Engineer: A methionine sits in a loop just past a strand of our target, a META domain from Fusobacterium, and our minibinder lies against it.

The target sequence: MKKTVVMLTMLGLALGGCTALEKTNEAVEKVGTVTQTAQTMLDINSIKGQEFTLENSDITISFDNTRVYGFSGVNRYFGGLTVQGSSIVIENIASTMMAGPQDKMEEEASYLKTLAEMTYMRIEGKSVILTGNGKTLKFLGK

The starting binder: QGPLFYFRLIFRTKDGEIKEVVFPLVYKTEEEAEEAFIKFAEKVNEENPKTEEEARKAFEELQ

How do they meet?

Analyst: Every structure and outcome here is computed, with nothing measured in a lab. The binder has 63 residues, so higher numbers always belong to the target. Its first strand and the preceding loop pair with the target backbone from Asn92 to that methionine, Met97, while its first helix covers Phe78 and Ala94.

Engineer: Binder Tyr6 touches Met97, Glu34 forms a salt bridge with Arg76, and Val44 contacts Asn92. Do Y6F, E34S and V44S damage the interface?

Analyst: No, predicted binding holds, and the start remains the incumbent, our best so far. Phe6 keeps the Met97 contacts. The salt bridge disappears and Ser44 only grazes Asn92, so neither original contact seems essential.

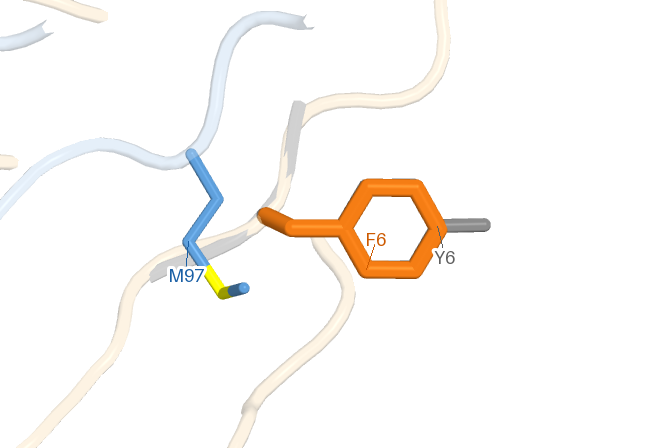
Y6F beside target Met97, with the old binder overlaid on the new pose, the old side chain gray, the new orange and the target blue. Throughout, dashed lines are the polar contacts of just the one model drawn; only those that persist from model to model count as bonds in the text.

Engineer: Binder Tyr6 rests on Met97, and Phe11 brushes Asn92. Do Y6P and F11Y sacrifice strength?

Analyst: No, predicted strength improves, and this variant becomes the incumbent. Both positions keep their contacts, which leaves the gain unexplained.

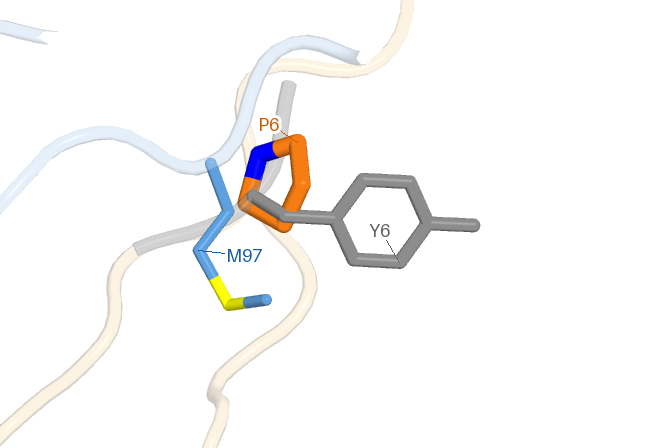
Y6P beside target Met97.

Engineer: Binder Ile10 lies against Leu112, Phe37 against Phe78 and Ala94 through Thr96, and Phe40 against Ala94. Would I10V, F37H and F40H leave binding unaffected?

Analyst: No, predicted binding drops sharply. Val10 keeps its backbone bonds but loses Leu112, and His40 loses Ala94. His37 stays packed and adds a hydrogen bond to the Ser95 backbone, which probably cannot repay the lost hydrophobic contact.

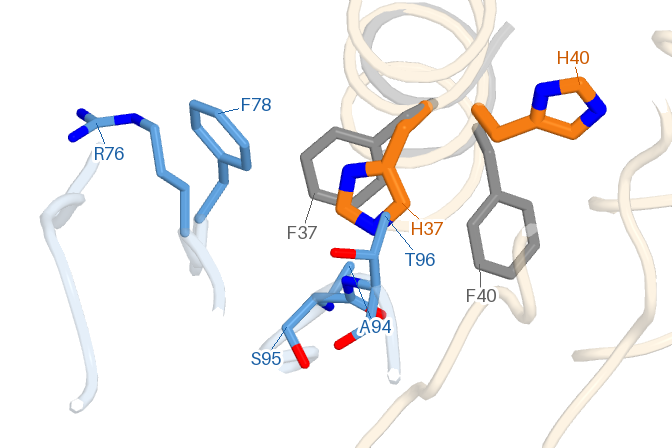
F37H and F40H with target Phe78, Ala94, Ser95 and Thr96.

Engineer: Binder Ala41 meets Phe78, while Asn45 skims Thr66, Gly80 and Asn92. Do A41M and N45S harm the interface?

Analyst: Yes, binding is expected to suffer. Met41 still meets Phe78, but Ser45 makes no lasting contact and binder Leu9 leaves Ala94. Extra bulk at 41 or shorter reach at 45 could be responsible.

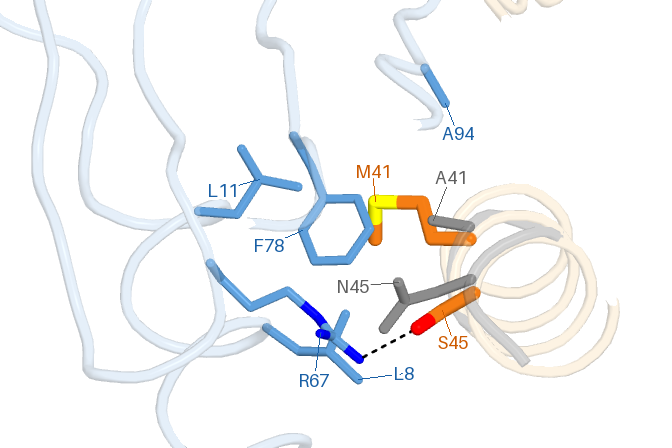
A41M and N45S near target Arg67, Phe78 and Ala94, with the old binder overlaid on the new pose.

Engineer: Binder Leu4 has no stable partner, Phe40 covers Ala94, and Pro49 grazes Asn92. Do L4Y, F40Y and P49E cost strength?

Analyst: Yes, the predicted loss is large. The variant cannot be placed reliably, so its contacts are unknown. Burying a hydroxyl at 40 might be costly, but that is conjecture.

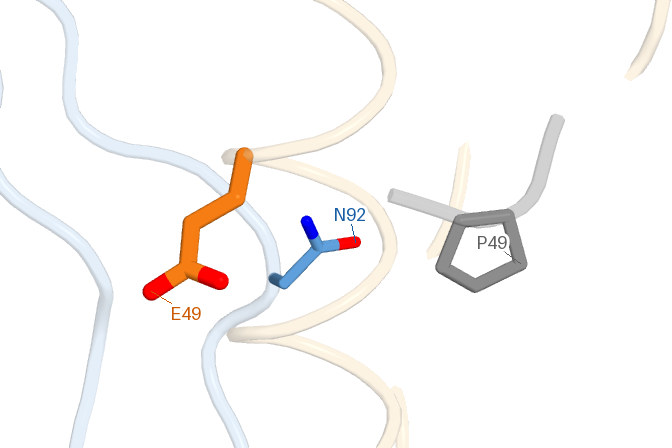
P49E near target Asn92, with the variant overlaid on the earlier pose.

Engineer: Binder Pro6 contacts Met97, and Leu62 has no target partner. Would P6Y and L62V leave binding unaffected?

Analyst: Yes, essentially, in the prediction, so the incumbent stays. Tyr6 makes the same backbone bond and packing. This hints that the earlier gain owes more to F11Y, though L62V clouds the comparison.

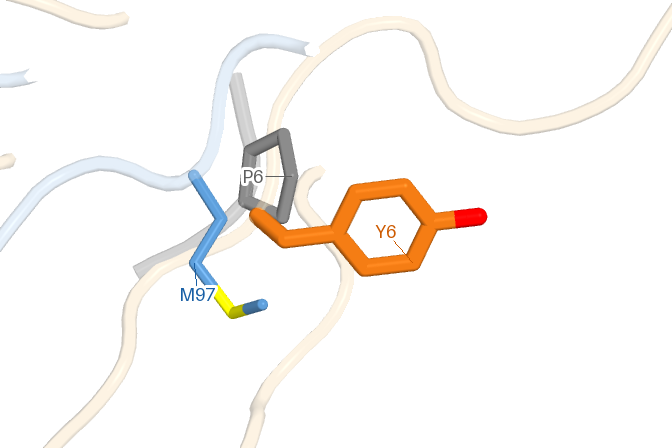
P6Y beside target Met97.

Engineer: Binder Leu9 touches Asn92 and Ala94, Ile18 touches Ala116 and Glu117, and Asn48 hydrogen-bonds to Asn92. Do L9M, I18V and N48K damage the interface?

Analyst: Yes, modelled binding suffers badly. Met9 loses Ala94, Val18 loses Glu117, and Lys48 trades its hydrogen bond for a salt bridge with Glu91. The charge pair apparently cannot offset a looser fit.

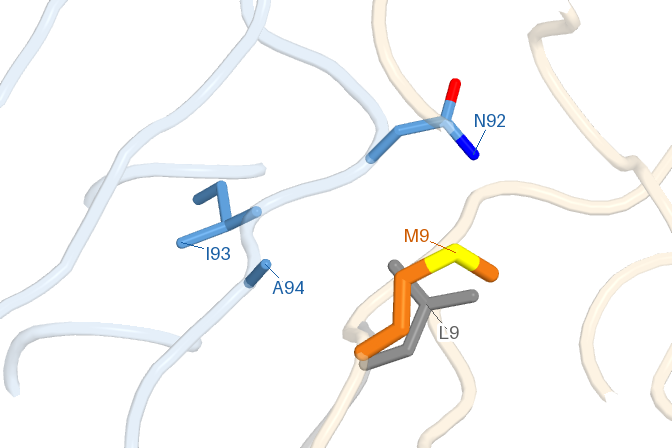
L9M with target Asn92, Ile93 and Ala94.

Engineer: With binder Ile18 on Ala116 and Glu117, Phe40 on Ala94 and Val44 on Asn92, do I18M, F40I and V44S sacrifice strength?

Analyst: Yes, predicted strength falls steeply. Met18 keeps both partners, but Ile40 misses Ala94 and Ser44 hardly reaches Asn92. Since an earlier variant tolerates V44S, losing the ring at 40 is the likelier cause.

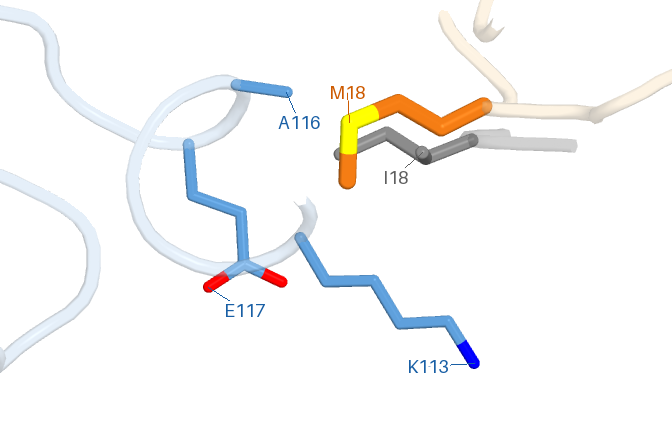
I18M with target Lys113, Ala116 and Glu117.

Engineer: Binder Pro6 sits on Met97, while Ile38 and Lys39 lack regular partners. Would P6R, I38L and K39R leave binding as it is?

Analyst: Yes, computed binding is about level, and none is kept. Leu38 reaches Phe78. Arg6 loses the Met97 packing but retains the backbone bond, perhaps what matters most there.

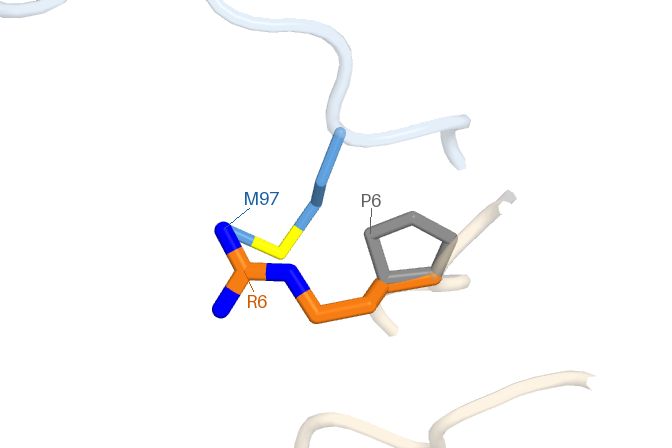
P6R beside target Met97.

Engineer: Binder Glu35 and Glu47 make no lasting contact, and Asn45 skims Thr66, Gly80 and Asn92. Do E35R, N45Q and E47K hurt the interface?

Analyst: No, binding is predicted to benefit, making this the incumbent. Gln45 hydrogen-bonds to the backbones of Gly80 and Asn92, plausibly because its extra methylene supplies the reach. Arg35 and Lys47 find no partner, although their charge could contribute.

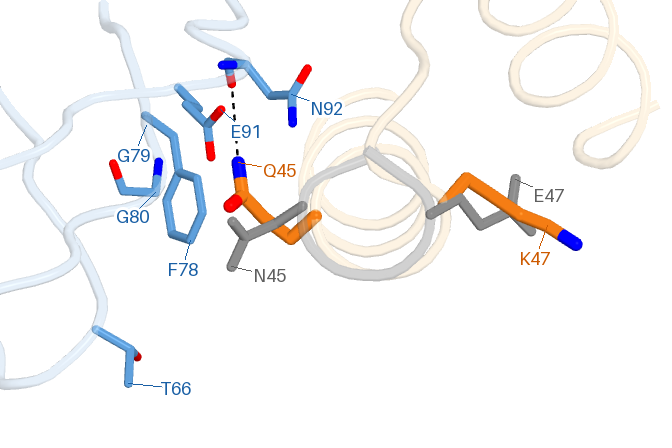
N45Q and E47K with target Thr66, Gly80, Glu91 and Asn92.

Engineer: Binder Val22 touches Met97, Phe40 covers Ala94, and Gln45 now links Gly80 and Asn92. Do V22S, F40D and Q45Y give up strength?

Analyst: Yes, a great deal, by prediction. Ser22 only brushes Met97, Asp40 leaves Ala94, and Tyr45 lies against Arg67 and Gly80 without glutamine's bonds. Lost hydrophobic cover and lost hydrogen bonding may both count.

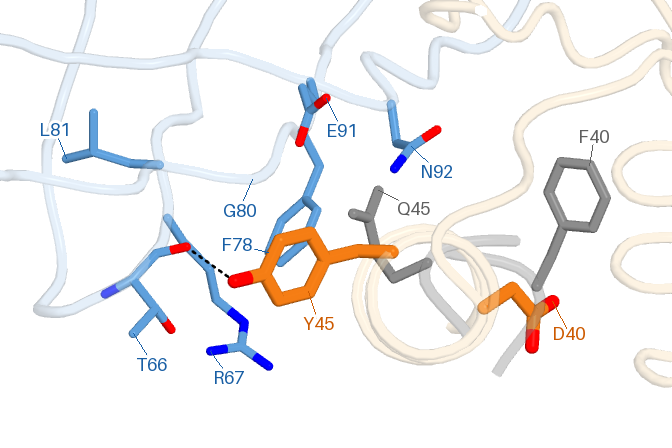
Q45Y and F40D with target Arg67, Phe78, Gly80 and Asn92.

Engineer: Binder Leu9 contacts Asn92 and Ala94, while Ile10 pairs with Asn92 and Ile93 and touches Leu112. Would L9A and I10D leave binding unaffected?

Analyst: No, expected binding drops heavily. Ala9 retains only Ala94. Asp10 hydrogen-bonds to the target backbone but abandons Leu112, and the salt bridges to Glu91 and Glu108 vanish. A carboxylate probably suits this hydrophobic spot poorly.

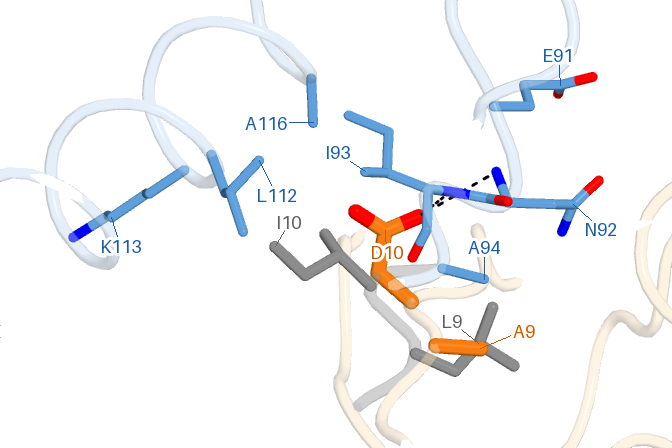
I10D and L9A with target Asn92, Ile93, Ala94 and Leu112.

Engineer: Given binder Ile10 on Leu112 and Gln45 bonded to Gly80 and Asn92, do I10Y and Q45M damage the interface?

Analyst: Yes, predicted binding suffers. Tyr10 contacts Ile93 and Leu112 but loses its backbone bond to Asn92. Met45 rests on Arg67, Gly79 and Gly80. The added packing seems a poor trade for hydrogen bonds.

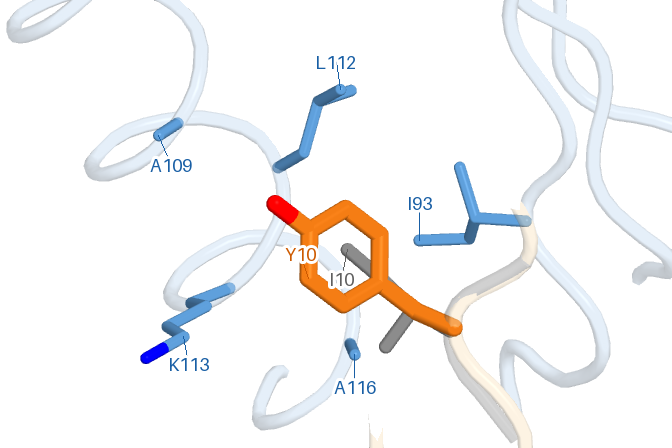
I10Y with target Ile93, Ala109 and Leu112.

Engineer: Binder Pro24, Glu30 and Ile38 have no steady partners. Do P24A, E30D and I38L sacrifice strength?

Analyst: No, modelled strength is preserved, and the incumbent stands. The replacements also stay clear of the target. Binder Arg8 loses its salt bridge to Glu108, suggesting that pair is dispensable.

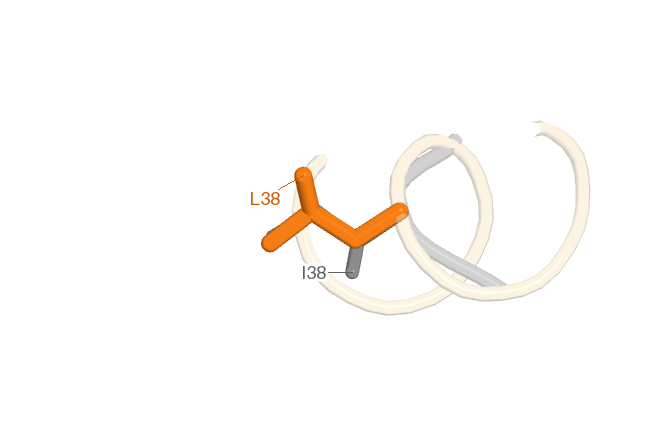
I38L, with no target residue close enough to draw.

Engineer: Binder Ala41 meets Phe78, and Gln45 bonds to Gly80 and Asn92. Would A41L and Q45L leave binding unchanged?

Analyst: No, predicted binding falls sharply. Leu45, lacking an amide, merely grazes Arg67. Leu41 keeps Phe78, but binder Leu9 leaves Ala94, as it does alongside Met41. Bulk at 41 may wedge the surfaces apart, though neither variant isolates it.

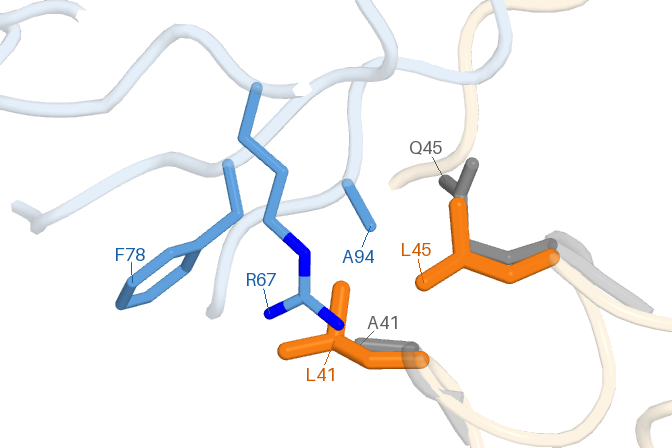
Q45L and A41L near target Arg67, Phe78 and Ala94, with the old binder overlaid on the new pose.

Engineer: Binder Phe5 lies on Met98, and Glu34 has no stable contact in the incumbent. Do F5Y and E34D harm the interface?

Analyst: No, binding is expected to hold, and neither is adopted. Tyr5 loosens from Met98 while Asp34 forms a salt bridge with Arg76. These effects may be small or may cancel.

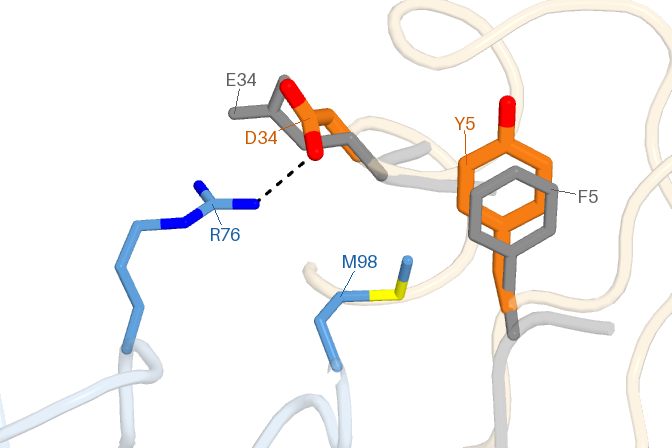
F5Y and E34D with target Arg76 and Met98.

Engineer: Binder Pro24, Val26 and Thr51 sit in loops without lasting target contacts. Do P24A, V26I and T51S cost strength?

Analyst: No, computed strength is about the same, so the incumbent stays. The new residues do not engage the target either, which probably explains it, although binder Arg8 loses its Glu108 bridge and Leu9 leaves Ala94.

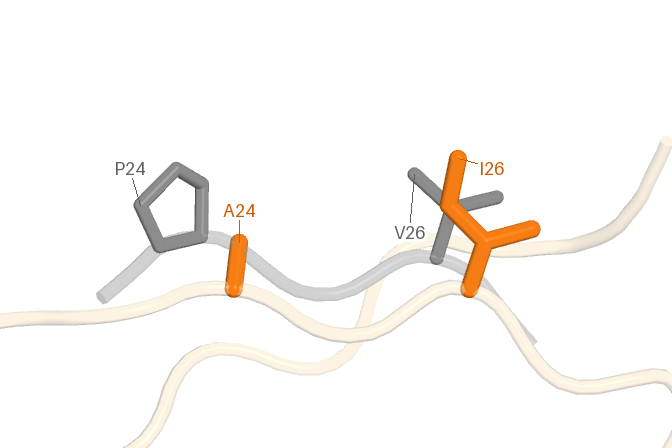
P24A and V26I, with no target residue close enough to draw.

Engineer: Which design comes out best?

Analyst: The one carrying Y6P, F11Y, E35R, N45Q and E47K. It is predicted to bind better than the start, with a confidently modelled interface.

Its sequence: QGPLFPFRLIYRTKDGEIKEVVFPLVYKTEEEAERAFIKFAEKVQEKNPKTEEEARKAFEELQ

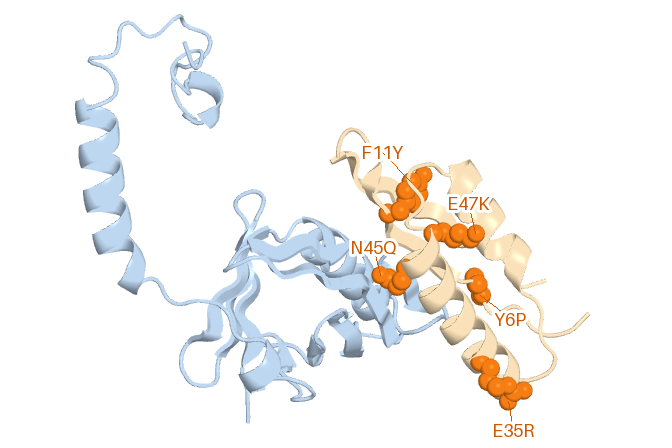
The final complex, with the target pale blue, the binder pale orange and side chains that differ from the start as orange spheres.

Engineer: What does this target want from a binder?

Analyst: The predictions favor backbone pairing from binder positions 6, 8 and 10 along target Asn92 to Met97, surrounded by hydrophobic side chains. That means binder Leu9 and Phe40 on Ala94, Ile10 on Leu112, Phe37 across Ala94 to Thr96, Ile18 on Ala116 and Glu117, and Val22 on Met97. They also favor a small residue at 41 facing Phe78, and amides for hydrogen bonding: Gln45 to the Gly80 and Asn92 backbones, and Asn48 to Asn92.

Position 6 tolerates varied side chains, and salt bridges to Arg76 and Glu108 appear optional. Because the changes come in groups, individual blame is an inference, but the predictions argue against replacing Phe40, Leu9 or Ile10, enlarging Ala41, or giving up the amide at 45.